# A nanobody against a Chloroflexota thioesterase-like protein

The starting design is a nanobody modelled with all three binding loops against a fluoroacetyl-CoA-specific thioesterase-like domain-containing protein from a Chloroflexota bacterium. All structures and outcomes here come from computed predictions of the interface, not from binding measurements.

Target: MIGLMEITSHRSVERLLPEGHTTVGYEVHVRHLAPTAPGATIEVTTRLTEVKGNKLYFDVECREGDKLLGSGIHKRAIVPADF

Starting nanobody: DVQLVESGGGLVNPGGSLRLSCAASGRTSPRLMEGWFRQAPGKEREFVVAISLFGRTFDAVSLEGRFTISRDNAKNTVYLQINSLRPEDTAVYYCASANEIVVRGGRIGVRVDYWGQGTLVTVSS

The two are predicted to dock like this:
Amino acid sequence: MIGLMEITSHRSVERLLPEGHTTVGYEVHVRHLAPTAPGATIEVTTRLTEVKGNKLYFDVECREGDKLLGSGIHKRAIVPADF
Amino acid sequence: DVQLVESGGGLVNPGGSLRLSCAASGRTSPRLMEGWFRQAPGKEREFVVAISLFGRTFDAVSLEGRFTISRDNAKNTVYLQINSLRPEDTAVYYCASANEIVVRGGRIGVRVDYWGQGTLVTVSS
């Protein structure tokens, strides 16, 4: 659950960055509220709440239909992709 | 709250060019994506072009690069440059703003949370 939210947020945001940039996660504070059934369709929502320099702050949410499976905050930093 | 106001629409000849503006006003928060949609008579609203907070642009493949988005952050204004206008480009053009990415079944989408009122572009036939 937590790993899925982080991976999904990373991939989604990376597509919006200029060439040669990516993000690294530096803070994850999420709650796992319910288990996921095998084969269920999951919706992950990542909402930008704040930008400070190279730092991005998100609210994250994971749902199966109307059922909230997890939620929290996620912080990433924009960095050059060359390490 | 954010208000988006489009301007620059009008009647143009085929082959001509037009620049639309979208001014944002009110309390501004960071916007993950800004972009343009259009709705031709009798059709559903369709995606045209977008620009991310970070300057990366996205355009609809079917429009063959005739539509260019740019942004002036100092004026809180996004522009749509339309070149080589054709009669099928006749539509109401809407500015849009989005702050959420949604992933479902491996598909990545952006959820629009603010729309402008629209500006009409008419290309004579």

Numbering is sequential along each chain. CDR3 runs beside a target strand, with binder Asn99, Ile101 and Val103 forming backbone hydrogen bonds to target Leu48, Thr46 and Val44. CDR2 gathers around target Leu16 at the end of a helix, and CDR1 reaches target Leu16 and Leu48 to Glu50. Each step changes the parent sequence, the best design so far.

## Step 1: P30V

What happens when valine replaces proline in CDR1?

Prediction: The change is neutral and is not kept. Both small, nonpolar side chains rest against target Leu48, Thr49 and Glu50.

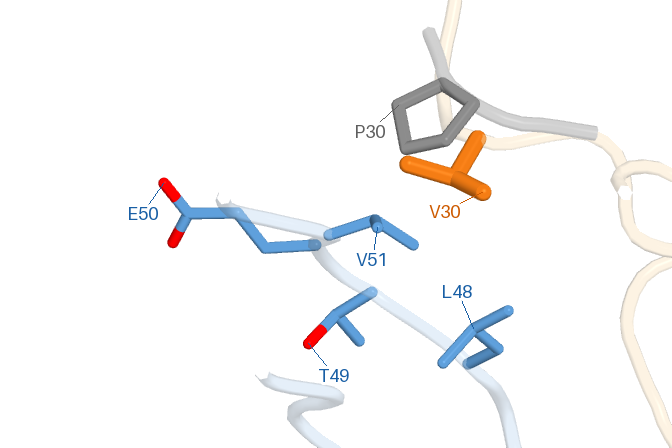
P30V beside target Leu48 to Val51, with the old side chain gray, the new one orange and target residues blue. The close-ups each come from a single predicted structure, whose polar contacts are dashed; some don't hold up in repeat predictions, and the text doesn't count them.

## Step 2: L32T, F54Y, F58L, N99L

How do changes across all three loops fare?

Prediction: They come out behind, with no reliable docking. In the parent, binder Leu32, Phe54 and Phe58 surround target Leu16, while Asn99 hydrogen-bonds to target Leu48. No single change can be blamed.

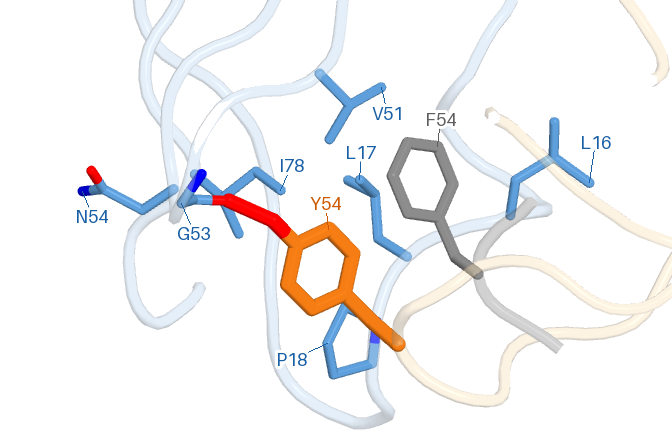
F54Y near target Leu16, Leu17, Pro18 and Ile78.

## Step 3: E100T

Does removing a negative charge from CDR3 matter?

Prediction: The effect is neutral, so the parent stays. Binder Thr100 only grazes target Thr45 to Arg47. The salt bridges from binder Glu100 to target Arg47 and from binder Arg111 to target Glu43 disappear, suggesting they contribute little.

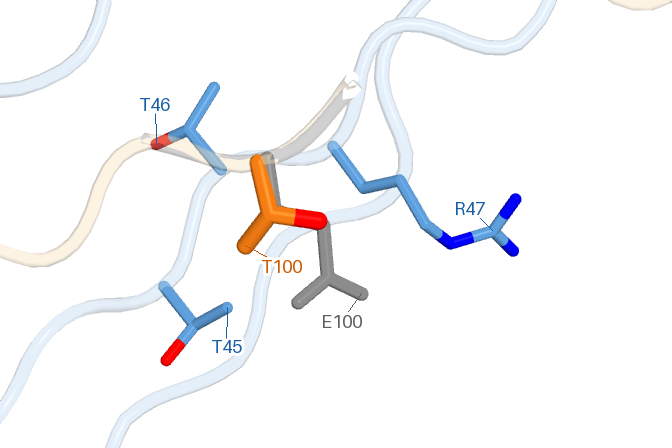
E100T beside target Thr45, Thr46 and Arg47.

## Step 4: F54L, F58Y

What follows from replacing both CDR2 phenylalanines?

Prediction: The pair is deleterious, leaving the binder's placement uncertain. Binder Phe54 covers target Leu16, Leu17, Pro18, Leu56 and Ile78. Leucine may fill this hydrophobic patch less well, or Tyr58's hydroxyl may sit poorly near target Leu16.

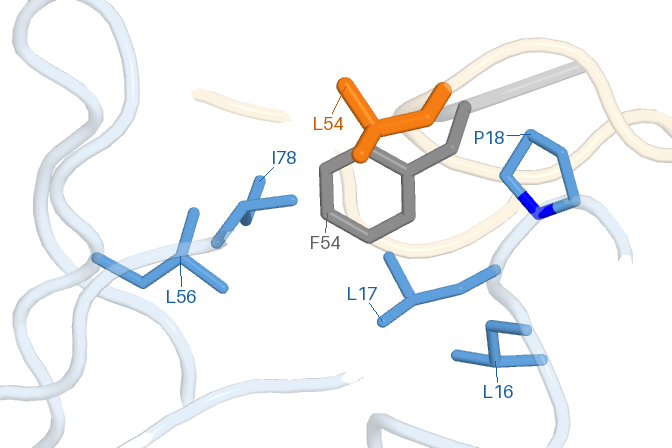
F54L among target Leu16, Leu17, Pro18, Leu56 and Ile78.

## Step 5: P30V, F54L, F58Y, I108L

What if that pair comes with changes in CDR1 and CDR3?

Prediction: This design also falls behind, without a dependable binding mode. The shared CDR2 pair is the likely cause, though binder Ile108, which touches target Ser12, changes too.

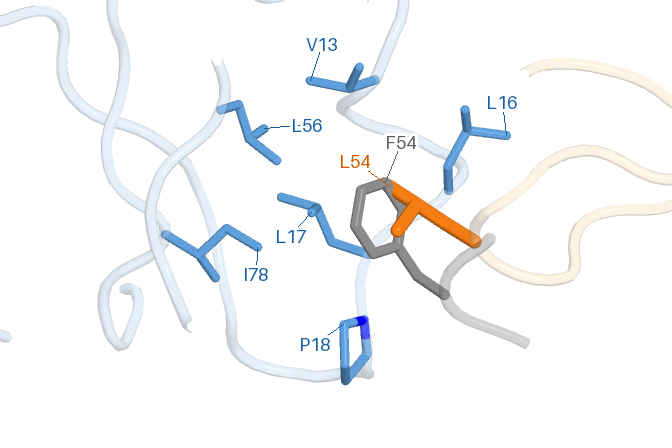
F54L near target Val13, Leu16, Pro18 and Ile78.

## Step 6: L32K, F58Y

How does a CDR1 lysine fare alongside Tyr58?

Prediction: The combination is deleterious, and no clear arrangement emerges. Binder Leu32 lies against target Leu16 and Leu48, where burying a charge could be costly. However, F58Y recurs in losing designs and may be responsible.

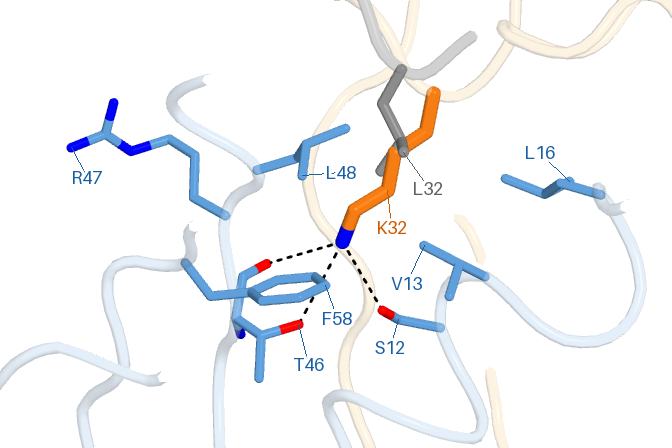
L32K near target Val13, Leu16 and Leu48.

## Step 7: R56K, I108F

What do lysine in CDR2 and phenylalanine in CDR3 do together?

Prediction: They come out ahead and form the new parent sequence. Binder Lys56 keeps arginine's hydrogen bond to the target Arg15 backbone. Phe108 extends its predecessor's contact with target Ser12 to Arg15, and binder Gly105 gains a backbone bond to target Ile42. Broader helix coverage may help, but neither change is tested alone.

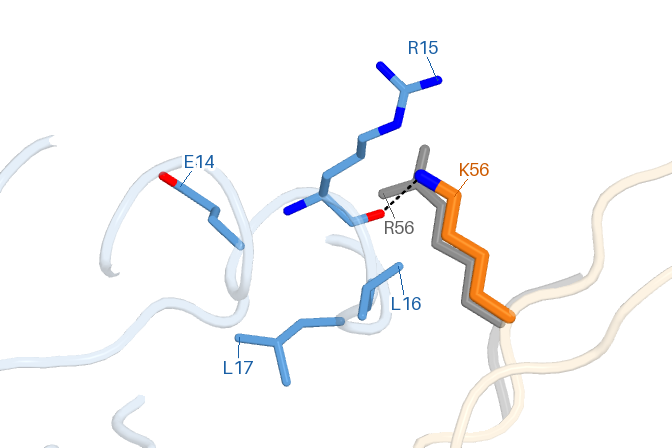
R56K beside target Glu14 to Leu17.

## Step 8: K56F, E100G

What if two charged residues become phenylalanine and glycine?

Prediction: The design comes out far behind and cannot be placed with confidence. Phenylalanine cannot supply binder Lys56's side-chain hydrogen bond to target Arg15. Glycine gives up Glu100's contact with target Thr45 and Arg47 and may loosen CDR3.

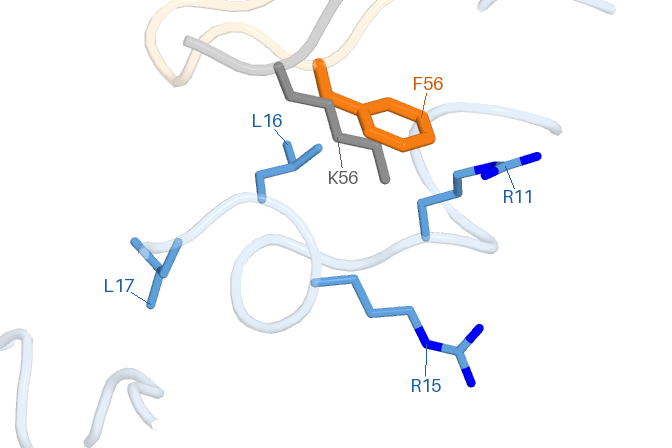
K56F near target Arg11, Arg15 and Leu16.

## Step 9: L32F, V102I

How are two larger hydrophobic side chains received?

Prediction: They are deleterious, and the docking becomes unreliable. Binder Leu32 meets target Leu16, and Val102 meets target Glu43. Crowding at either site is plausible.

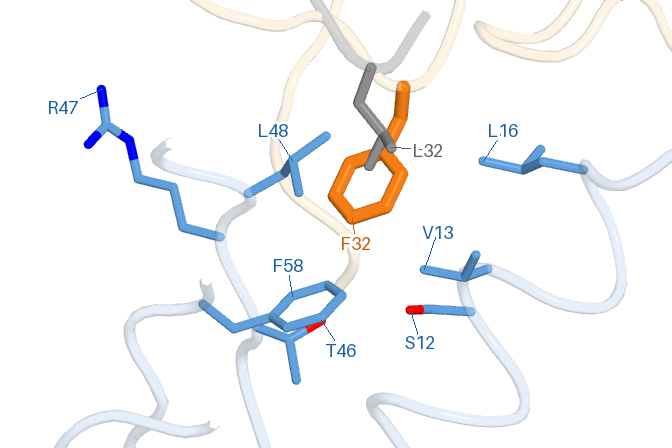
L32F near target Val13, Leu16 and Leu48.

## Step 10: S29E

What does a negative charge in CDR1 do?

Prediction: It is neutral and is not retained. Binder Ser29 has no lasting target contact, and glutamate only brushes target Arg47.

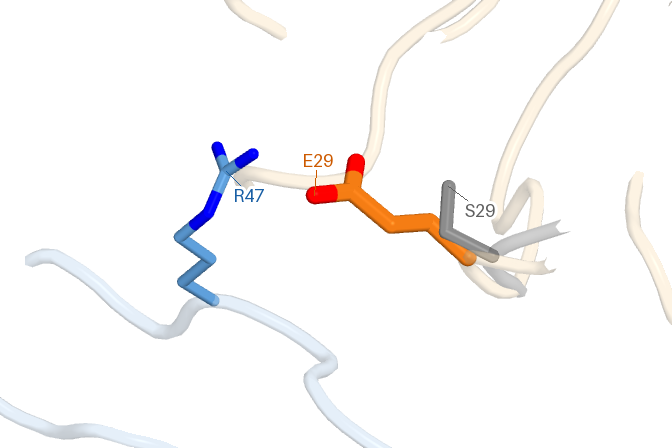
S29E near target Arg47.

## Step 11: K56L, R104T

What happens when two positive charges go?

Prediction: The variant comes out behind. Binder Leu56 still touches target Leu16 but loses the hydrogen bond to the Arg15 backbone. Thr104 scarcely reaches target Thr41 and Glu43, which arginine lies against. Either loss could matter.

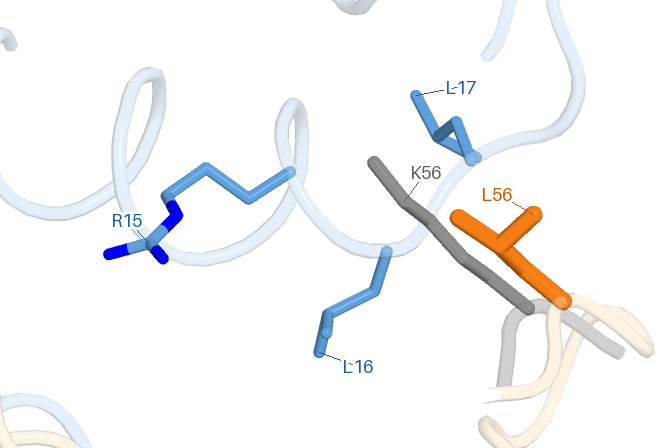
K56L beside target Arg15, Leu16 and Leu17.

## Step 12: I101Y, V103Y

How do two tyrosines fare in CDR3?

Prediction: The pair is beneficial and is carried forward. Backbone bonds to target Thr46 and Val44 persist. Binder Tyr101 shifts from isoleucine's target Ser12 and Leu16 to Thr8, Arg11 and Ser12, while Tyr103 reaches Leu4 instead of Thr8. Binder Phe108 trades target Ser12 for Ile7 and Thr8. Aromatic coverage along the helix probably outweighs losses such as binder Gly105's backbone bond.

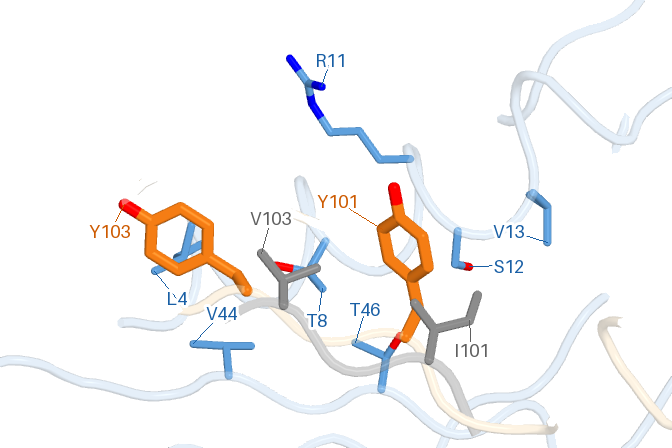
I101Y and V103Y near target Leu4, Thr8, Arg11, Ser12, Val44 and Thr46.

## Step 13: L32T

What does threonine at this CDR1 position do alone?

Prediction: It comes out ahead and joins the parent sequence. Binder Leu32 by now touches only target Leu16, whereas Thr32 meets Leu48. A compact side chain may fit better here, consistent with the losses involving lysine and phenylalanine. Step 2 also contains L32T, so its other changes or earlier background probably explain that loss.

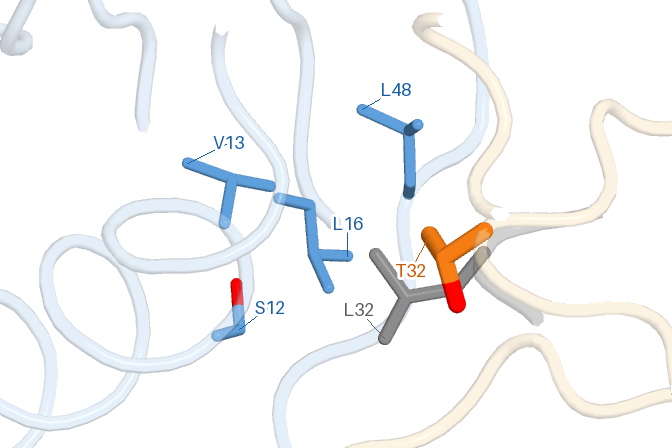
L32T near target Val13, Leu16 and Leu48.

## Step 14: P30V, A98S, E100T, V112I

What happens when two familiar changes accompany two new ones?

Prediction: The set is beneficial and is kept. Binder Val30 preserves contact with target Leu48 to Val51, Thr100 meets the strand more lightly than glutamate, and Ser98 and Ile112 make no stable target contact. Binder Asn99 regains its backbone pairing with target Leu48. A better loop shape is possible, but no single change can take credit.

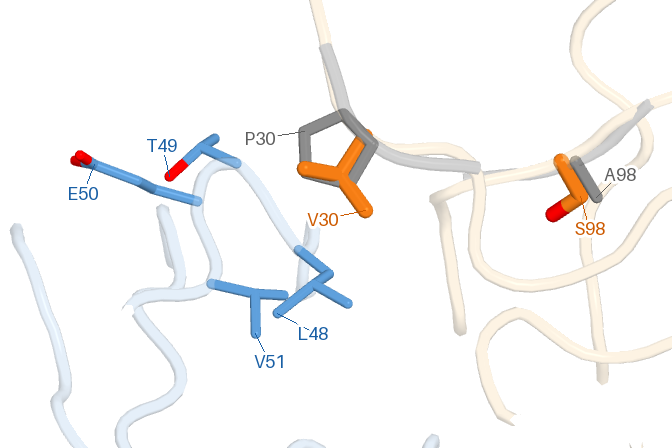
P30V and A98S, with target Leu48 to Val51.

## Step 15: L53I

Does swapping leucine for its isomer in CDR2 matter?

Prediction: The swap is neutral, and leucine stays. Binder Ile53 settles against target Leu48, which leucine only skims, but the extra contact brings no clear benefit.

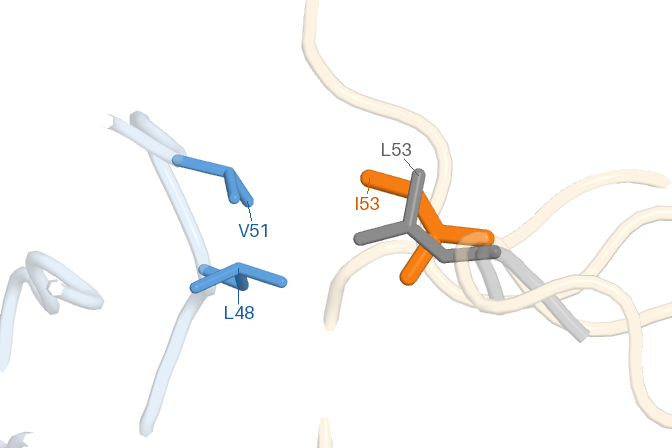
L53I near target Leu48 and Val51.

## Step 16: S29E, M33Y

How do glutamate and tyrosine fare together in CDR1?

Prediction: They finish about level with the parent, which stays. Binder Tyr33 touches target Leu16 as methionine does, and Glu29 forms a salt bridge with target Arg47. Pairing with this arginine again seems to add little.

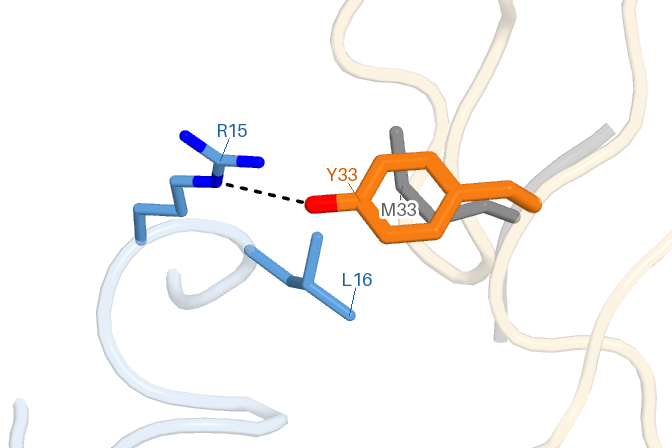
M33Y near target Arg15 and Leu16.

## Step 17: L53R, V102N, G105I, R111K

What follows from these CDR2 and CDR3 changes?

Prediction: They are strongly deleterious. Binder Arg53 meets target Val51, and Asn102 adds hydrogen bonds to target Glu43, Thr45 and the Val44 backbone. Ile105, like glycine, hardly reaches target Thr41 and Ile42, while Lys111 loses the salt bridge to target Glu43. The contacts alone do not explain so large a drop.

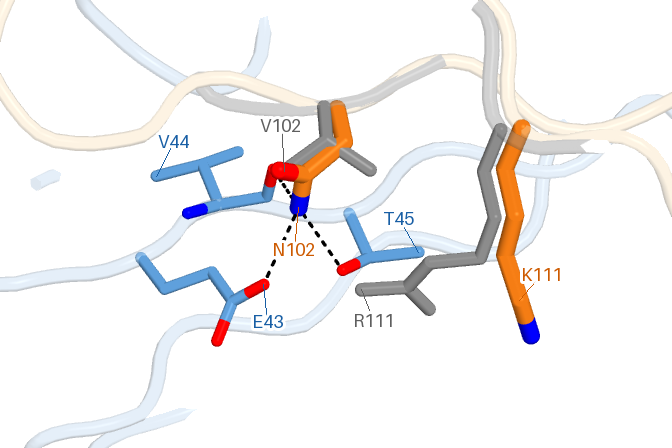
V102N and R111K near target Glu43, Val44 and Thr45.

## The final design

The best design comes from step 14 and is far ahead of the start in the prediction, with a confidently modelled interface. It carries P30V, L32T, R56K, A98S, E100T, I101Y, V103Y, I108F and V112I.

Final nanobody: DVQLVESGGGLVNPGGSLRLSCAASGRTSVRTMEGWFRQAPGKEREFVVAISLFGKTFDAVSLEGRFTISRDNAKNTVYLQINSLRPEDTAVYYCASSNTYVYRGGRFGVRIDYWGQGTLVTVSS

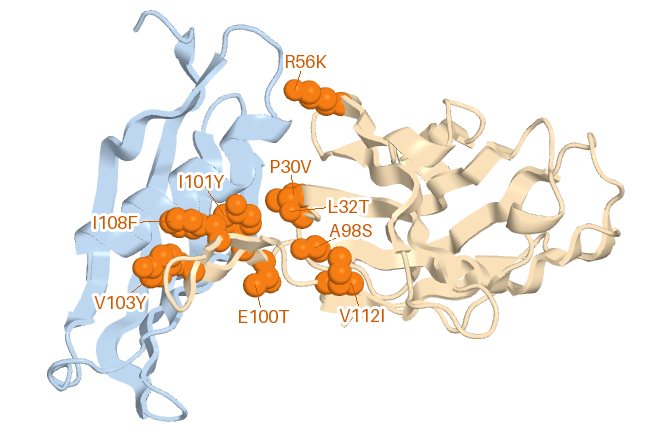
The final complex, with the target pale blue, the binder pale orange and changed side chains as orange spheres.

## What this target wants

The predictions favor a CDR3 whose backbone pairs with target Val44, Thr46 and Leu48 through binder positions 103, 101 and 99. They also favor aromatic side chains at binder 101, 103 and 108, covering the target helix from Leu4 to Ser12.

Around target Leu16, the favored binder keeps Phe54 and Phe58, with a hydrogen-bond donor such as Lys56 for the target Arg15 backbone. Compact residues at binder 30 and 32 suit the surface around target Leu48.

Salt bridges to target Arg47 appear dispensable. The predictions disfavor designs that replace the CDR2 phenylalanines, make binder position 56 hydrophobic, or put a bulky or charged residue at 32, although each of these changes is tested only alongside others.